Nanobody designs against YjbR from Lentzea

The surface that this nanobody covered on the YjbR protein from Lentzea ran from a loop near the N terminus, along a helix bearing both nonpolar and charged side chains, to a short, largely hydrophobic strand. Every structure here was predicted, and every verdict on binding was inferred from those models without any measurement.

Target sequence: MTGTRKDDGRAPEWLHRLARERTRYEEQLGWPAWIVVGQRCLCMRTPGAVVVEQDVALRVVEAVPACGPALHRFDGNWVFLTSTAHVPEGNVRQGVTMLAWPVVELPDTEHSPRWAVAPAAHRPLPTAADVLAAIDLVRGAAAA

Starting nanobody: EVQLVESGGGLVQAGGSLRLSCVASGITISRKAMAWYRQPPGNERDWVATILDGSALYADSVKGRFTVSRDNAKNTLYLQMNSLEPEDTATYYCWDESRAIWGQGTLVTVSS

Modelled complex:
Amino acid sequence: MTGTRKDDGRAPEWLHRLARERTRYEEQLGWPAWIVVGQRCLCMRTPGAVVVEQDVALRVVEAVPACGPALHRFDGNWVFLTSTAHVPEGNVRQGVTMLAWPVVELPDTEHSPRWAVAPAAHRPLPTAADVLAAIDLVRGAAAA
Amino acid sequence: EVQLVESGGGLVQAGGSLRLSCVASGITISRKAMAWYRQPPGNERDWVATILDGSALYADSVKGRFTVSRDNAKNTLYLQMNSLEPEDTATYYCWDESRAIWGQGTLVTVSS
Repeated sequence: MTGTRKDDGRAPEWLHRLARERTRYEEQLGWPAWIVVGQRCLCMRTPGAVVVEQDVALRVVEAVPACGPALHRFDGNWVFLTSTAHVPEGNVRQGVTMLAWPVVELPDTEHSPRWAVAPAAHRPLPTAADVLAAIDLVRGAAAA
Repeated sequence: EVQLVESGGGLVQAGGSLRLSCVASGITISRKAMAWYRQPPGNERDWVATILDGSALYADSVKGRFTVSRDNAKNTLYLQMNSLEPEDTATYYCWDESRAIWGQGTLVTVSS
């Protein structure tokens, strides 16, 4: 045989990486993630999310360390993943966006976004109400 | 117990077609990363194709000739092989990426 091969006989490394990370999210967290081949990224649809600027988010996690998981976004916002799509009652909070059933990109070893607060295998997602209460707590403390 | 059982291999002339099957038991293959590999006589296993969430990727040597698909109702992975060449002669294996499990293999021989 010549020394020339049509292929190196191996699947692309990004394919193995994303397949392993998808399996990890599904088995360790119960998260039904999928791979977007064209973008080489991992995605999930979550019941809800609360988006808030980094300055507020940092104070939230200092005051309520169990508040999370949360993703960094490039725009300086954090995205707290939540178990609920809707928060009944209350006024719209300035600088806080609530999302229902968003599709989020999940961190893997080579892509943004990154975890600002990592998920834990046996910790349920907070409700949207829990995250909003934590935001109110840190904003109320500043007003006092 | 998880098992993957390949079938459909045999002798075929160059230019011919063959369809391989891999029946899974003990797991549901829908939404799983499933792959075909092949081992030519006296060589290591080479990646052929992977199916993900309705998308498929192929080794350059088989692009345009081979198609991977699955039937979730039958819990079966398929490899349609067209325009077969003698260099495609190999034992073909089904692979479950998530559990790192191989099937037993099915032999494909492509004659000139």

Residues are numbered sequentially along each chain, not by an antibody scheme. Mutated residues always belong to the binder, and their contact partners to the target. A script chose the mutations and applied them to the running best, initially the starting nanobody.

Design 1 put glutamine in place of Arg31 and tryptophan in place of Thr50. In CDR1, Arg31 had formed a salt bridge with target Glu26 and a backbone hydrogen bond to Arg22, whose like charge lay nearby. In CDR2, Thr50 had rested against Leu15. The design was a far poorer predicted binder, with no reliable placement on the target. Tryptophan may have been too bulky, though its effect could not be separated from the lost charge.

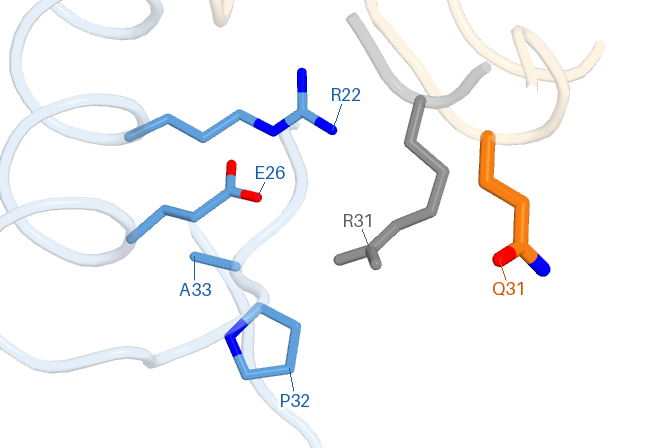
Glutamine in place of Arg31 near target Arg22 and Glu26, with the old side chain gray, the new one orange and target residues blue. Only one of the repeated predictions is pictured each time, with dashes for its possible hydrogen bonds; some don't hold up in repeat predictions, and the text doesn't count them.

Design 2 had threonine in place of Arg31, the partner of target Arg22 and Glu26, and aspartate in place of Glu97. This CDR3 glutamate had hydrogen-bonded to His16 and lain against His16 and Ala19. The predicted effect was strongly negative. No dependable complex emerged, so there were no contacts to explain why.

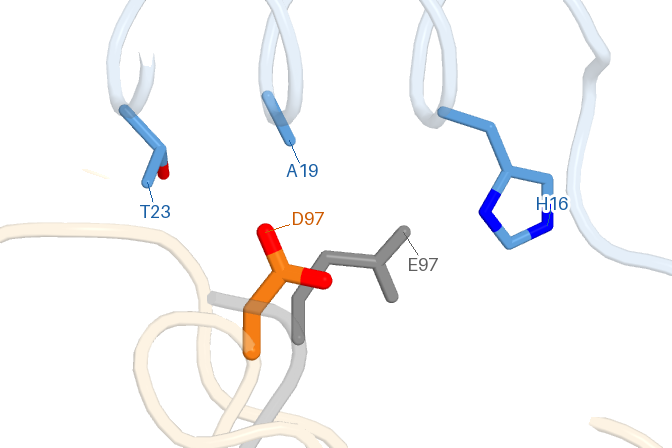
Aspartate in place of Glu97, laid onto the earlier pose beside target His16, Ala19 and Thr23.

Design 3 introduced methionine in place of Ser55, a CDR2 neighbor of target Val37, and tyrosine in place of Glu97, the partner of His16. The pair was computed to be highly unfavorable, and the binder's position became uncertain. Both side chains grew, and an aromatic ring may have been a poor substitute for an acid beside the histidine.

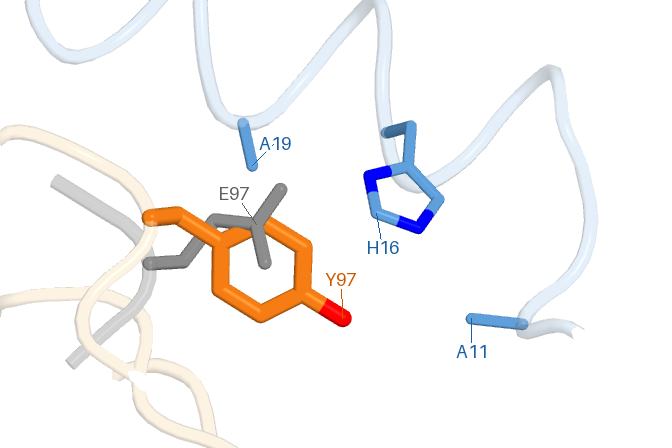
Tyrosine in place of Glu97, with target Ala11, His16 and Ala19.

Design 4 placed isoleucine in place of Thr50, next to target Leu15, and methionine in place of Leu57, which had touched Trp14 and Val37. The modelled interaction got much weaker, leaving no trustworthy pose. Both new residues were hydrophobic, like the patch they faced, so shape or the threonine hydroxyl may have mattered.

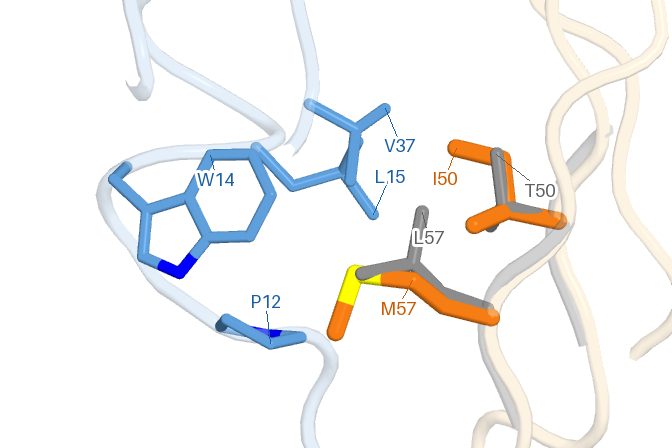
Methionine in place of Leu57 and isoleucine in place of Thr50, laid onto the earlier pose by target Trp14, Leu15 and Val37.

Design 5 combined aspartate in place of Arg31, leucine in place of Thr50, methionine in place of Asp53 and serine in place of Ala59. Arg31 had paired with target Glu26, Thr50 had met Leu15, and Ala59 had only grazed Asp7. Asp53 in CDR2 had formed a salt bridge with Arg22, touched Trp34 and hydrogen-bonded to the Ile35 backbone. This was a much poorer predicted binder and could not be placed reliably. Removing the partner of Arg22 and putting an acid near Glu26 were both plausible causes.

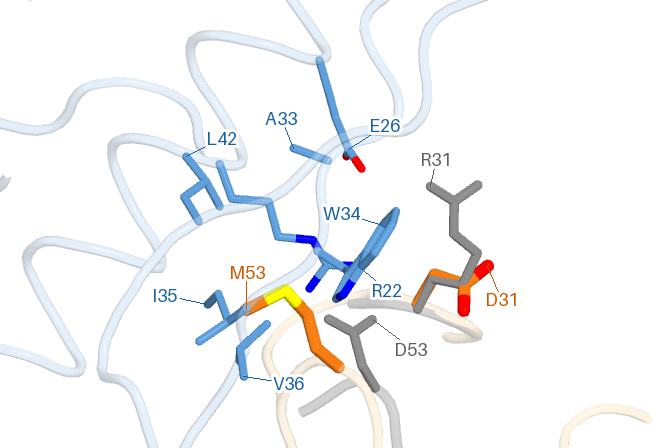
Methionine in place of Asp53 and aspartate in place of Arg31, laid onto the earlier pose near target Arg22, Glu26, Trp34 and Ile35.

Design 6 used glycine in place of the binder's Ala33 and serine in place of Ala59. The former had brushed target Ala19 and Arg22, the latter Asp7. The predicted effect was large and negative, with no settled binding mode. Such light contacts did not explain it, although glycine may have loosened CDR1.

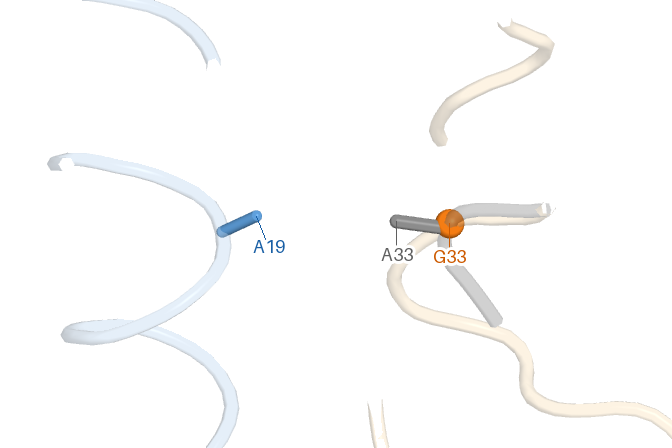
Glycine in place of binder Ala33, laid onto the earlier pose beside target Ala19.

Design 7 had alanine in place of Ser55, beside target Val37, and asparagine in place of Ser98, which had leaned on Thr23 from CDR3. The modelled interaction got weaker and the pose was uncertain. Position 55 may have needed a polar group, or position 98 a small one.

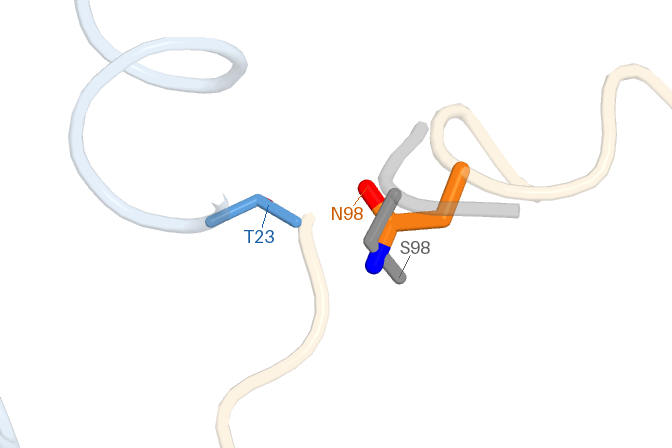
Asparagine in place of Ser98, with target Thr23.

Design 8 brought threonine in place of Arg31, methionine in place of Lys32, proline in place of the binder's Ala33 and proline in place of Ala59. Arg31 had engaged target Arg22 and Glu26, while the others had made glancing contact with Ala19, Arg22 or Asp7. The set was computed to be very unfavorable and gave no credible pose. Proline restricts the backbone and lacks an amide hydrogen, so it may have distorted the binder.

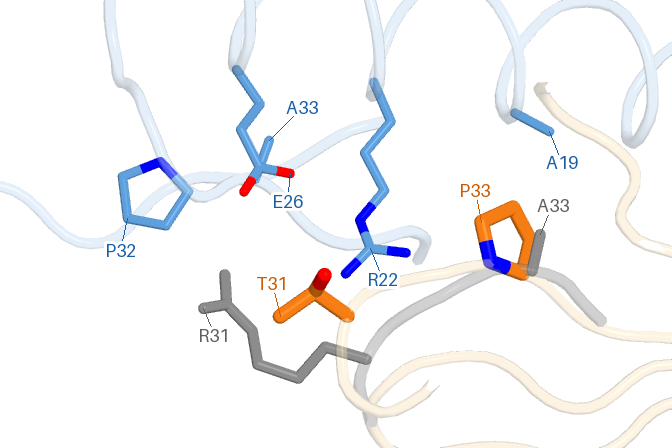
Threonine in place of Arg31 and proline in place of binder Ala33, near target Ala19, Arg22 and Glu26.

Design 9 put valine in place of the binder's Ala33, aspartate in place of Glu97, glycine in place of Ser98 and glutamate in place of Ala100. Ala33 had skimmed target Ala19 and Arg22, Glu97 had held His16 and Ala19, Ser98 had touched Thr23, and Ala100 had lacked a steady partner. The result was a better predicted binder and became the running best, with all four mutations carried forward. Glu100 formed a salt bridge with Arg20 and a hydrogen bond to His16, lying against both. Val33 settled against Ala19, Asp97 kept the glutamate's contacts, and Gly98 only skimmed the helix. The firmer hold on the helix probably outweighed the loss of Asp53's contacts with Trp34 and Ile35 and a looser fit of Ser55 against Val37, though no mutation was tested alone.

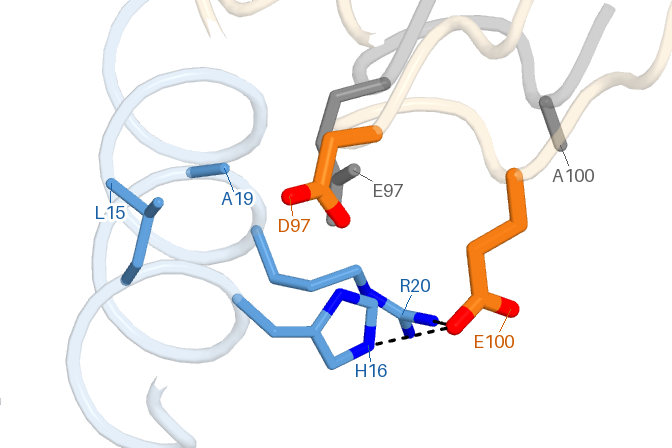
Aspartate in place of Glu97 and glutamate in place of Ala100, with target His16, Ala19 and Arg20.

Design 10 carried tyrosine in place of Arg31, proline in place of Thr50, asparagine in place of Leu57 and tyrosine in place of Gly98. Arg31 had bonded to target Arg22, Thr50 had met Leu15, Leu57 had now covered Trp14 and Leu15, and Gly98 had lain lightly along the helix. The modelled interaction got far weaker, and no pose could be trusted. Disrupted nonpolar contact around Leu15 or crowding by the rings could have been responsible.

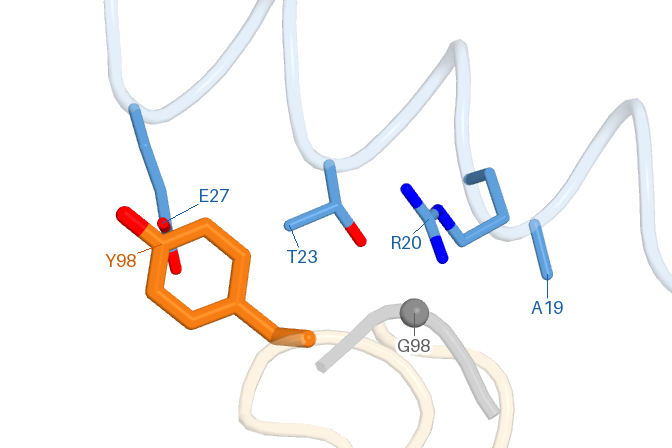
Tyrosine in place of Gly98, laid onto the earlier pose by target Ala19, Arg20, Thr23 and Glu27.

Design 11 had asparagine in place of both Asp53, the salt-bridge partner of target Arg22, and Asp97, which had bonded to His16. The predicted effect was sharply negative. Asn53 touched Trp34 but lost the salt bridge. Asn97 kept its hydrogen bond yet lay less closely against His16, and Glu100 lost its hold on His16 and its close fit with Arg20. A new salt bridge from binder Lys32 to Glu26 did not compensate. Because asparagine is nearly the shape of aspartate, negative charge at one or both positions probably mattered.

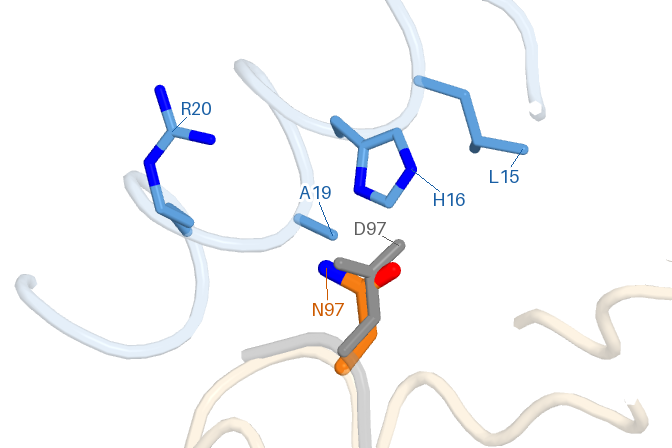
Asparagine in place of Asp97, with target His16, Ala19 and Arg20.

Design 12 paired threonine in place of Arg31, next to target Arg22, with aspartate in place of Gly54, which had no steady contact. Predicted binding was essentially unchanged, and design 9 remained the running best. Thr31 preserved the backbone hydrogen bond without the like-charge pairing, Asp54 found no lasting partner, and Leu57 slipped off Leu15. The arginine side chain therefore seemed dispensable here. Both mutations of design 2 had now been tolerated in other combinations, suggesting that their effects depended on context.

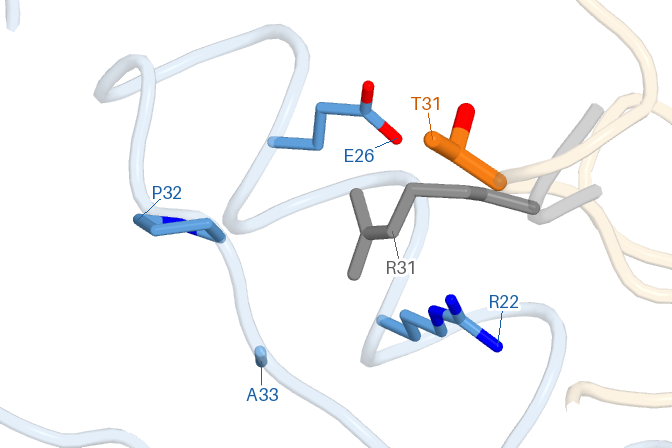
Threonine in place of Arg31, near target Arg22 and Glu26.

Design 13 introduced serine in place of Lys32 and aspartate in place of Ser55, which had made only faint contact with target Arg22 and Val37, respectively. The pair was computed to be favorable, and both were kept in the new running best. Ser32 still just brushed Arg22, while Asp55 sat firmly against Val37. Asp53 regained Trp34 and the Ile35 backbone, and binder Arg99 reached Thr23. Aspartate is no natural match for valine, so it may have helped by seating CDR2. Removing a positive charge near Arg22 may also have contributed.

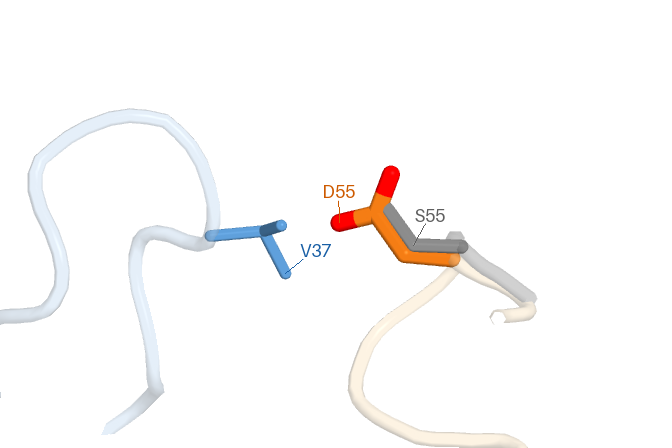
Aspartate in place of Ser55, with target Val37.

Design 14 used tyrosine in place of Leu52, histidine in place of Leu57, valine in place of Ala59 and phenylalanine in place of Gly98. Leu52 had covered target Ile35 and Val37, and Leu57 had covered Trp14 and Leu15. Ala59 had grazed Asp7, and Gly98 the helix. It was a far poorer predicted binder, and the pose shifted. Tyr52 added Leu15 and a hydrogen bond to the Ile35 backbone, His57 moved to Pro12, Val59 met Gly9, and Phe98 reached Thr23 and Glu26. However, framework residues Asp46 and Trp47 lost their contacts with Gly9, and Thr50 left Leu15 for Pro12 and His16. The larger side chains had probably levered the binder out of position.

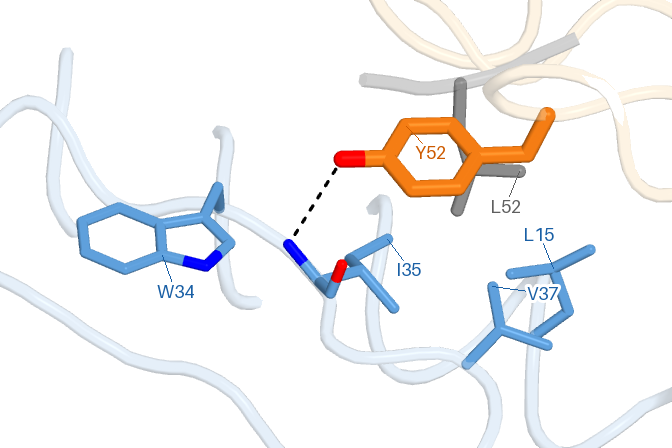
Tyrosine in place of Leu52, with target Leu15, Trp34, Ile35 and Val37.

Design 15 put tryptophan in place of Asp53, the partner of target Arg22, Trp34 and Ile35, and glutamine in place of Gly98, which had skimmed Ala19, Arg20 and Thr23. The modelled interaction got much weaker, with no dependable placement. Loss of the salt bridge and added bulk at either site were likely causes.

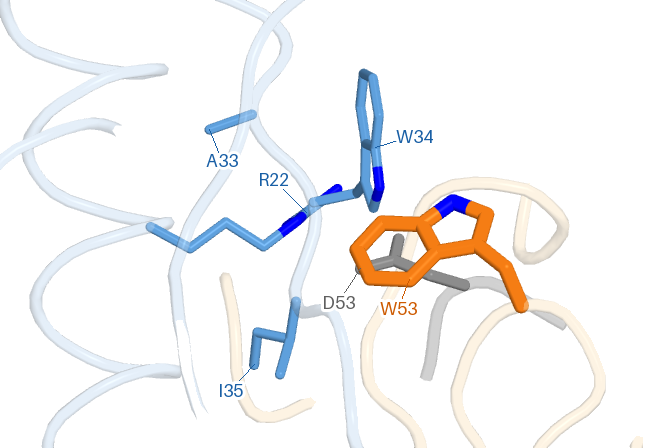
Tryptophan in place of Asp53, with target Arg22, Trp34 and Ile35.

Design 13 was the best overall, a far better predicted binder than the start, although its modelled interface was only moderately certain. It differed from the start by Ser32, Val33, Asp55, Asp97, Gly98 and Glu100.

Final nanobody: EVQLVESGGGLVQAGGSLRLSCVASGITISRSVMAWYRQPPGNERDWVATILDGDALYADSVKGRFTVSRDNAKNTLYLQMNSLEPEDTATYYCWDDGREIWGQGTLVTVSS

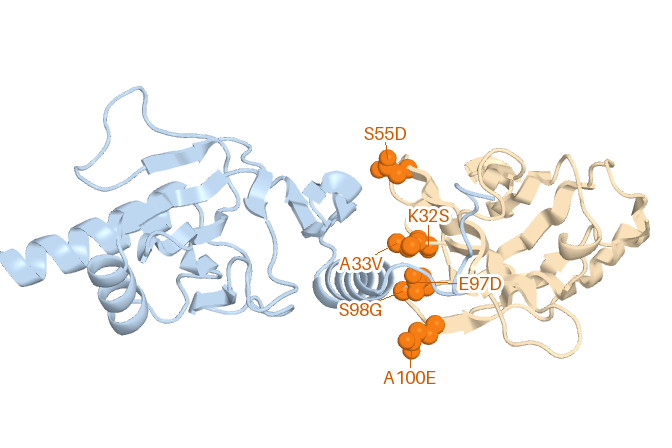
The final complex, with the target pale blue, the binder pale orange and side chains that differ from the start as orange spheres.

The predictions favored acidic binder residues facing the target helix: Asp53 against Arg22, Asp97 against His16, and Glu100 against His16 and Arg20. Farther along, binder Arg31 and Arg99 paired with target Glu26 and Glu27, though Arg31 appeared replaceable. The nonpolar patch of target Trp14, Leu15, Ile35 and Val37 was best served by binder Thr50, Leu52 and Leu57, with Asp55 at its edge and Val33 against target Ala19. Framework Asp46 and Trp47, never mutated, held the target loop from Gly9 to Pro12. The predictions disfavored designs that removed the acid at 53 or 97, replaced Thr50 or Leu57, introduced proline, or put anything larger than serine at 98. Because mutations always came in groups, these preferences are inferences about combinations and remain uncertain for any single position.